Substitutions in a nanobody designed against glutathione S-transferase Y-2

The target is the N-terminal domain of glutathione S-transferase Y-2 from Pichia kudriavzevii: TFATVYIKPHTPRGDWLASLGQYVGLEIKTVDYKSAEASKFEELFPLKRVPALVTPNGFQLTELIAIVEYIVAKGSKPE

The starting binder is a 126-residue nanobody: QVQLVESGGGLVQAGGSLRLSCAVSGRTSGILVAGWFRQAPGKEREFVATIFWRDGKPLYADSVKGRFTISRDTAKNMVFLQMNSLKIEDTALYYCAVLALYPDPYRPGRRAAEYWGQGTQVTVSS

This is the structural model for those sequences.
């Protein structure tokens, strides 16, 4: 998994980030920010805003536009 | 800044087909992705299909793969959903949605915004 993104499900700004990852050849795991799987969300992101991206090595990124640009920059297709 | 108007919904028998349309107007130059969500009464809204605006690449929810086809017309700023082999469980209010990028008025770079239509009803009868 390239990165995990905490999201509010059932929204374009949440659900379509995994779609964007697939589009550029990256595996993006999305996690409902209120789910049990998101147990570390509030510790990692004190402002509690979604979407919020974290990589396996601990790099953190917030704000939708930054996350979109990051995924595109790391993928195989230019945005 | 962007307005979305869906049309093409209606009543159809199971096994039948419908084509939904979504007219996108306003500041359309920043569209990154467009697509469809749906919501049946009493249920959570769910993703149906996505199309990337630049090259038209589609992605679908597993429940609709092989039956639904999303397309777009960038000259007319239209998004379409062709729905074939309809099932009773496809009954829902279908929403067009867009994720767009625009210049940020306060700093260099862009900001993202999402827009929704009002929805068009699709009802599939047995």
């Amino acid at each position: 998994t390239f990165a995990t993104v905490y999201i509010k499900p059932h929204t374009p700004r949440g659900d379509w980030l995994a779609s964007l990852g697939q589009y550029v050849g990256l595996e993006i795991k999305t996690v409902d920010y209120k789910s049990a799987e998101a147990s570390k969300f509030e510790e990692l992101f004190p402002l509690k805003r979604v979407p919020a991206l974290v990589t396996p090595n601990g790099f953190q990124l917030t704000e939708l536009i930054a996350i979109v640009e990051y995924i595109v920059a790391k993928g195989s297709k230019p945005e | 800044q962007v307005q979305l108007v869906e049309s093409g919904g209606g009543l159809v028998q199971a096994g039948g087909s419908l084509r939904l349309s979504c007219a996108v107007s306003g500041r359309t130059s920043g569209i990154l992705v467009a697509g469809w969500f749906r919501q049946a009464p009493g249920k959570e809204r769910e993703f149906v299909a996505t199309i990337f605006w630049r090259d038209g690449k589609p992605l679908y929810a597993d429940s609709v793969k092989g039956r639904f086809t999303i397309s777009r017309d960038t000259a007319k700023n239209m998004v379409f959903l062709q729905m074939n082999s309809l099932k009773i469980e496809d009954t829902a209010l279908y929403y067009c949605a867009v994720l767009a990028l625009y210049p940020d008025p306060y700093r260099p770079g862009r900001r993202a915004a999402e827009y929704w239509g009002q929805g068009t009803q699709v009802t599939v009868s047995s």

The site is mostly helical. It takes in target Pro12, Arg13, Asp15, Trp16, Ser19, Leu20, Gln22 and Tyr23, then Leu64, Ile65, Val68, Glu69 and Val72, with His10, Thr11, Lys77 and Glu79 in loops. Numbering runs sequentially along each chain, not by an antibody scheme.

All complexes here are models, and the binding outcomes are computed from them, not measured. The starting nanobody, which has no reliable placement on the target, serves as the first lead.

1. Leu32Lys + Arg54His + Ala97Tyr is likely a setback for predicted binding. It puts a charge in CDR1, shortens a basic side chain in CDR2 and adds a large ring in CDR3. Neither version docks convincingly, so contacts cannot tell us which substitution matters.

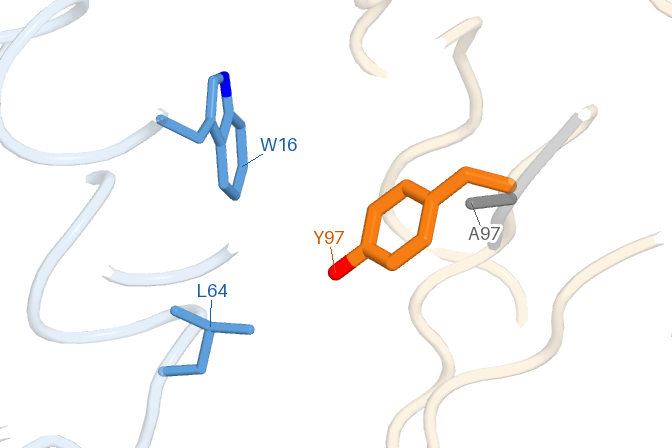
Ala97Tyr near target Trp16 and Leu64, with the old binder laid onto the new pose; in the close-ups, old side chains are gray, new ones orange and target residues blue. Dashes in these pictures mark polar contacts in a single prediction; only those that persist from model to model count as bonds in the text.

2. Phe52Tyr + Ala97Arg + Arg111Gln is expected to weaken the complex. The CDR2 ring gains a hydroxyl, while CDR3 gains one arginine and loses another. The binder's placement stays uncertain, leaving no structural explanation.

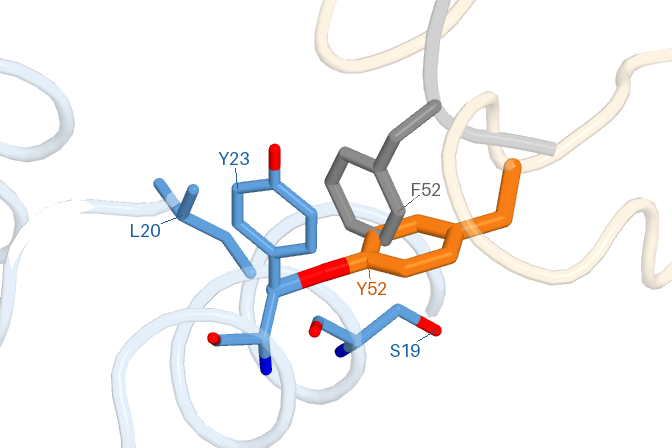
Phe52Tyr with target Ser19, Leu20 and Tyr23.

3. The Lys57Trp + Ala97Lys variant seems, in the model, to bind less strongly than the current lead. Again there is no dependable pose. Tyrosine, arginine and lysine at binder position 97 have now all fared poorly, which hints that a small residue suits it, though each came with other changes.

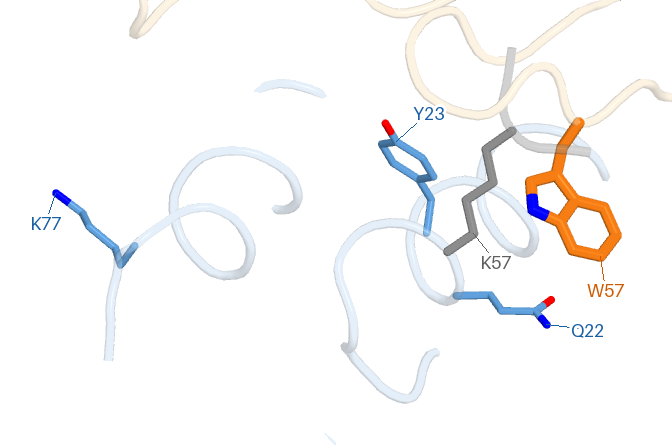
Lys57Trp with target Gln22, Tyr23 and Lys77.

4. Swapped into the current lead, Leu99Asn + Arg111Thr impairs predicted binding. Both put short polar side chains into CDR3, one replacing a hydrophobic residue and the other a charge. The model still cannot place the binder with confidence.

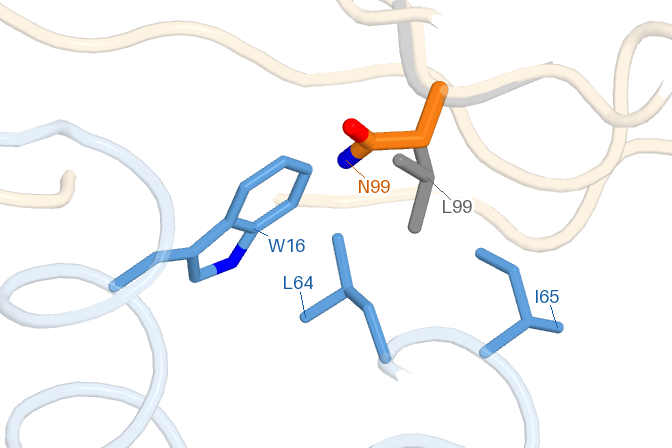
Leu99Asn near target Trp16, Leu64 and Ile65, with the old binder laid onto the new pose.

5. Leu32Gly + Leu99Gln is likely a step back in predicted affinity. CDR1 and CDR3 each give up a leucine. Losing hydrophobic surface is a plausible cost, but without a settled pose that is only a guess.

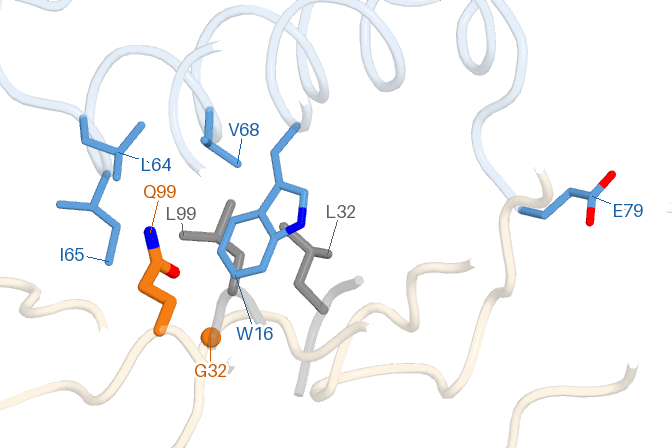
Leu99Gln and Leu32Gly with target Trp16, Leu64, Ile65, Val68 and Glu79.

6. Asp55Tyr + Arg110Trp + Ala112Phe is expected to loosen the complex. These aromatic additions to CDR2 and CDR3 remove two charges and leave the docking unresolved. Simply adding large rings does not appear to be enough.

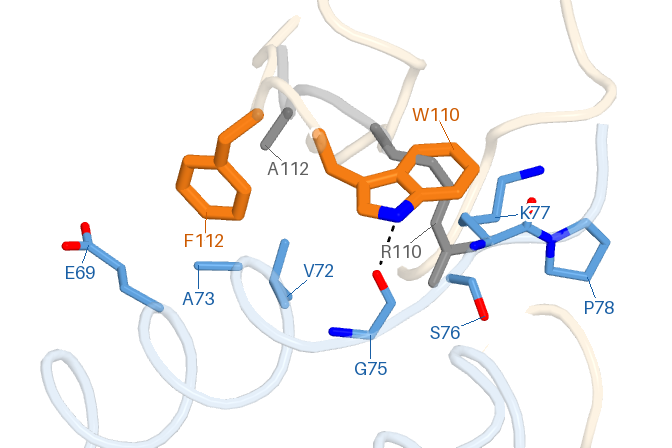
Arg110Trp and Ala112Phe near target Glu69, Val72 and Lys77, with the old binder laid onto the new pose.

7. The Phe52Asn + Lys57Arg variant appears to bind less tightly than the current lead in the prediction. CDR2 trades a ring for a small amide and keeps its positive charge at 57. No trustworthy contacts emerge to explain the result.

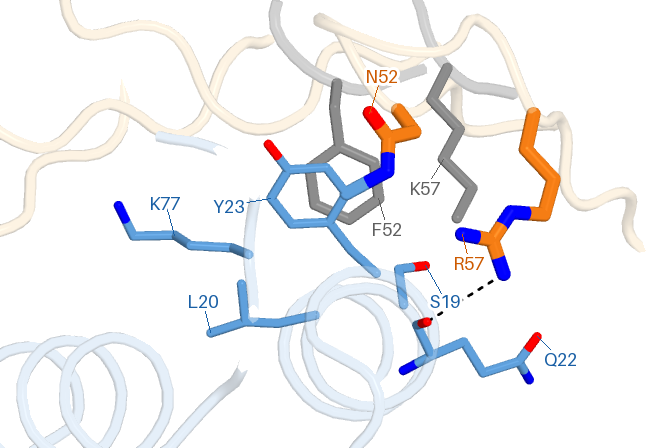
Lys57Arg and Phe52Asn with target Ser19, Leu20, Gln22, Tyr23 and Lys77.

8. Introduced alone, Phe52Leu lowers predicted binding. Leucine keeps this CDR2 position hydrophobic but lacks the flat aromatic face. The comparison favors phenylalanine, although both poses are too uncertain to show why.

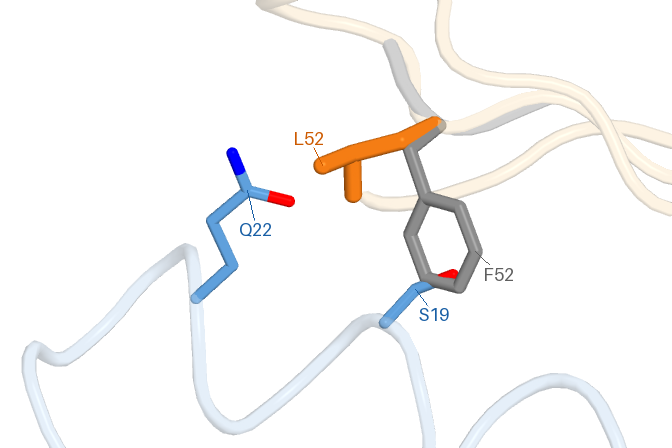
Phe52Leu near target Ser19 and Gln22, with the old binder laid onto the new pose.

9. Leu32Phe is likely an improvement in predicted binding, and it becomes the current lead. The nanobody now settles into a credible pose, with Phe32 of CDR1 resting against target Leu20 and Val68. The ring presumably spans these nonpolar residues, on separate helical stretches, better than leucine can. That would also fit the poor showing of lysine and glycine here, and this time the substitution stands alone.

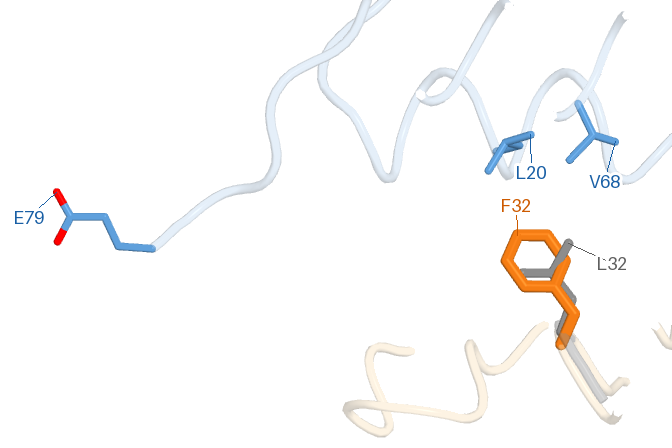
Leu32Phe with target Leu20, Val68 and Glu79.

10. Val33Met + Tyr106Asp is expected to strengthen the complex greatly, and both are carried forward. In CDR1, Met33 lies against target Trp16 as valine did, while CDR3 position 106 makes no persistent target contact before or after. Binder Thr50 loses its hydrogen bond to Trp16, and binder Phe52 its contact with Ser19. Flexible methionine may mold better to the indole ring, but the contacts do not explain so large a gain, and neither substitution can be credited alone.

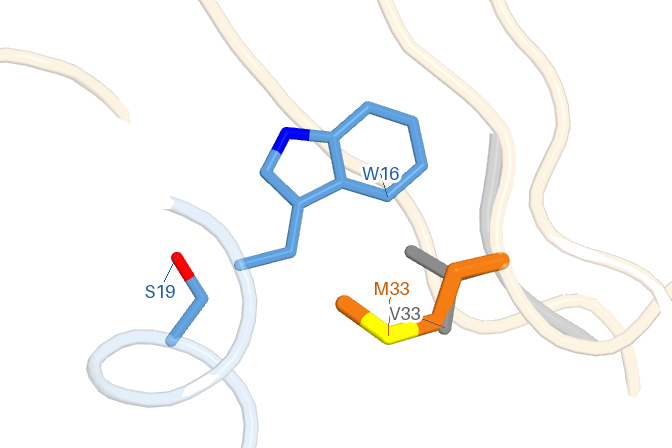
Val33Met with target Trp16 and Ser19.

11. The Asp55Pro + Leu59Phe variant seems to bind less strongly than the current lead in the model. In CDR2, proline still touches target Tyr23 but cannot make the aspartate's hydrogen bond to it. Phe59 keeps the leucine's contacts with target Ser19 and Gln22 and reaches Tyr23 too. Elsewhere, binder Leu99 picks up target Leu64, while Phe32 comes off target Leu20. The added packing probably fails to repay the lost hydrogen bond and the disturbed Phe32.

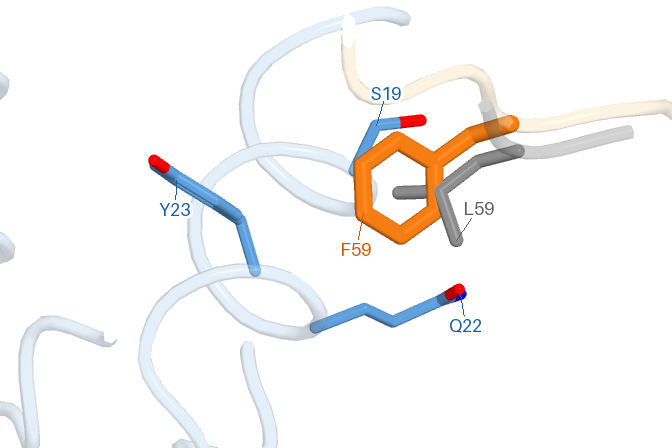
Leu59Phe with target Ser19, Gln22 and Tyr23.

12. Placed in the current lead, Gly35Lys + Leu101Val severely impairs predicted binding. Binder Gly35 only grazes target Trp16, whereas lysine presses against Asp15 and Trp16 and hydrogen-bonds to Ser19. Binder Glu114 also gains a salt bridge to target Arg13, and Val101 retains the leucine's contact with Ile65. However, framework Phe37 loses its packing against target His10, Thr11 and Trp16. My reading is that the long lysine crowds out this ring, at a cost the new polar interactions cannot cover, though the valine may contribute.

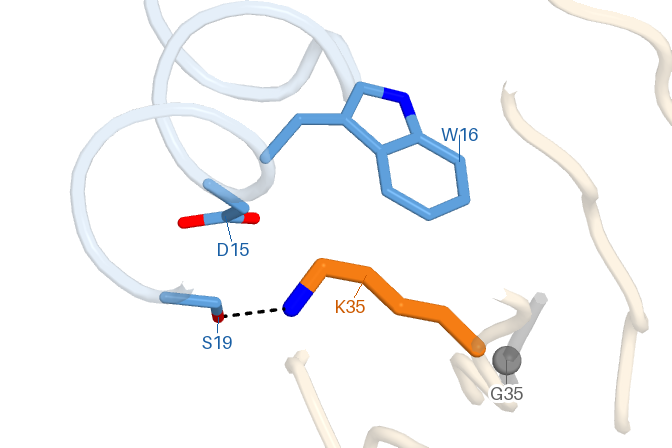
Gly35Lys with target Asp15, Trp16 and Ser19.

13. Met33Ser + Phe52Trp is likely a major setback for predicted binding. In the current lead, Met33 covers target Trp16 and Phe52 sits against target Leu20 and Tyr23; the variant no longer docks reliably. Serine may be too small and polar for the indole face, or tryptophan too bulky for its place, and the pair cannot separate these explanations.

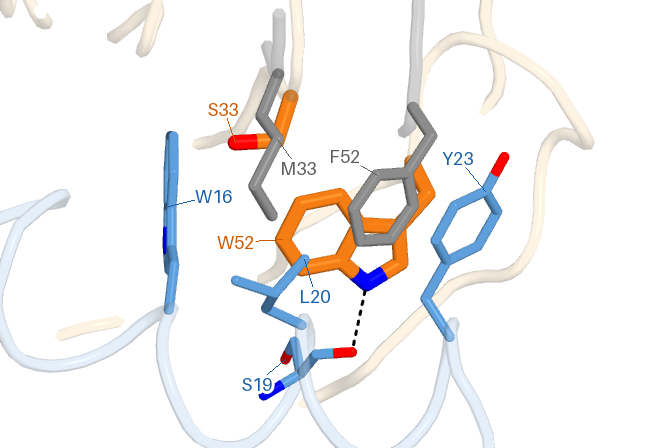
Phe52Trp and Met33Ser with target Trp16, Ser19, Leu20 and Tyr23.

14. Lys57Ile + Val98Leu + Glu114Val is expected to strengthen the complex, and all three enter the lead. In CDR2, Ile57 keeps the contact with target Tyr23 while removing a positive charge close to target Lys77. In CDR3, Leu98 just brushes target Trp16, as valine did. Val114 still packs against target Pro12 and Arg13, but gives up the glutamate's hydrogen bond to the Arg13 backbone. Relief of charge repulsion is an attractive explanation, although no variant isolates it.

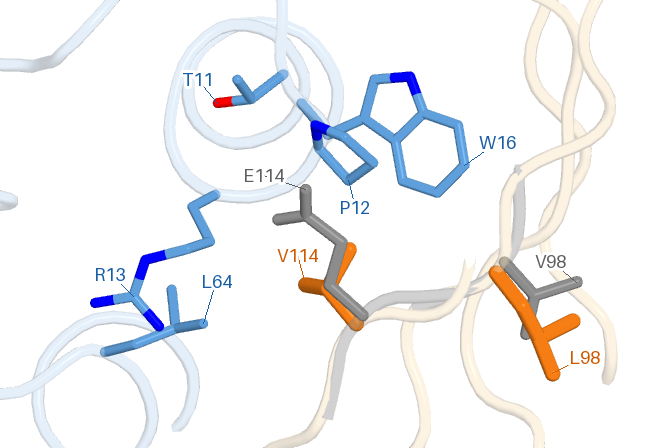
Glu114Val and Val98Leu with target Thr11, Pro12, Arg13, Trp16 and Leu64.

15. The Arg110Leu variant appears, by prediction, to bind less strongly than the current lead, so arginine stays. This CDR3 arginine both lies along target Ile65 and forms a salt bridge with target Glu69. Leucine keeps only the packing, which points to the ion pair as the useful difference.

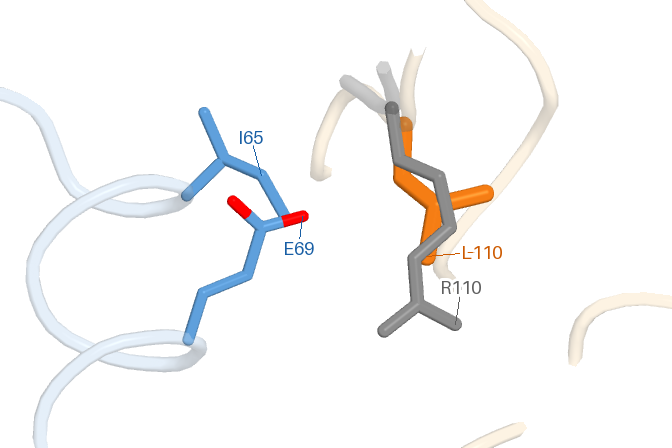
Arg110Leu with target Ile65 and Glu69.

16. Swapped into the current lead, Phe52Ala + Ile57Phe + Arg110Lys sharply reduces predicted binding, and the pose becomes unreliable. Alanine removes the ring that met target Leu20 and Tyr23, and phenylalanine adds bulk where Ile57 met Tyr23. Lysine preserves the charge that paired with target Glu69, but with different reach and geometry. I suspect the loss of Phe52, since every design replacing it has fared worse, but the three effects are entangled.

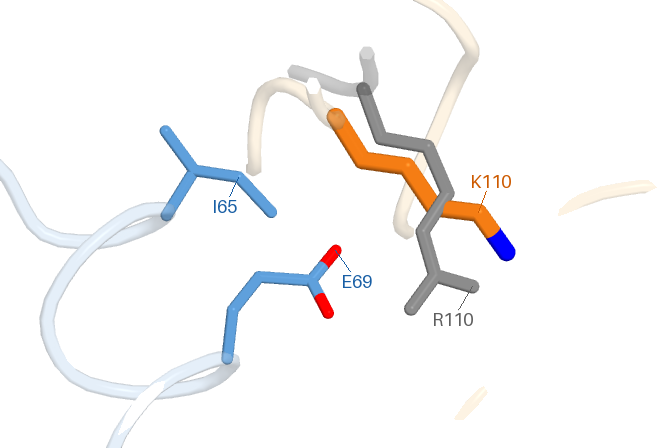
Arg110Lys with target Ile65 and Glu69, the variant laid onto the earlier design's pose.

The best design overall is design 14, carrying Leu32Phe + Val33Met + Lys57Ile + Val98Leu + Tyr106Asp + Glu114Val. It has a confidently modeled interface and is predicted to bind far better than the starting nanobody.

Its sequence is: QVQLVESGGGLVQAGGSLRLSCAVSGRTSGIFMAGWFRQAPGKEREFVATIFWRDGIPLYADSVKGRFTISRDTAKNMVFLQMNSLKIEDTALYYCALLALYPDPDRPGRRAAVYWGQGTQVTVSS

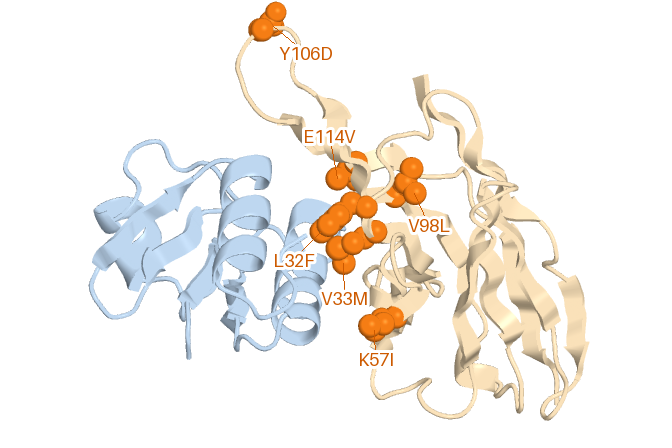
The whole final complex, with the target pale blue, the binder pale orange and the side chains that differ from the start as orange spheres.

For this target, the predictions favor a largely nonpolar surface built around its Trp16, which meets binder Met33, Phe37, Phe47, Thr50, Ala97 and Leu99. Beside it, they favor phenylalanine at binder 32 against target Leu20 and Val68, and at 52 against Leu20 and Tyr23, with leucine doing worse at both. Uncharged Ile57 also meets Tyr23, and Leu59 covers target Ser19 and Gln22. Binder Ala112 rests on target Leu64 and Ile65, Val114 on Pro12 and Arg13, and framework Trp116 on Thr11 and Pro12.

The polar partners to keep are binder Arg110 for target Glu69 and, less certainly, a hydrogen-bonding residue such as Asp55 for target Tyr23. Framework Glu44 and Arg45 also hydrogen-bond to target His10, though neither is varied here.

With the caution that these come from combined substitutions, the predictions argue against long or bulky residues at binder 35 and 97, small polar ones at 33 and 99, and a positive charge at 57 near target Lys77. They also discourage adding contacts at the expense of the packing made by Phe32 and Phe37.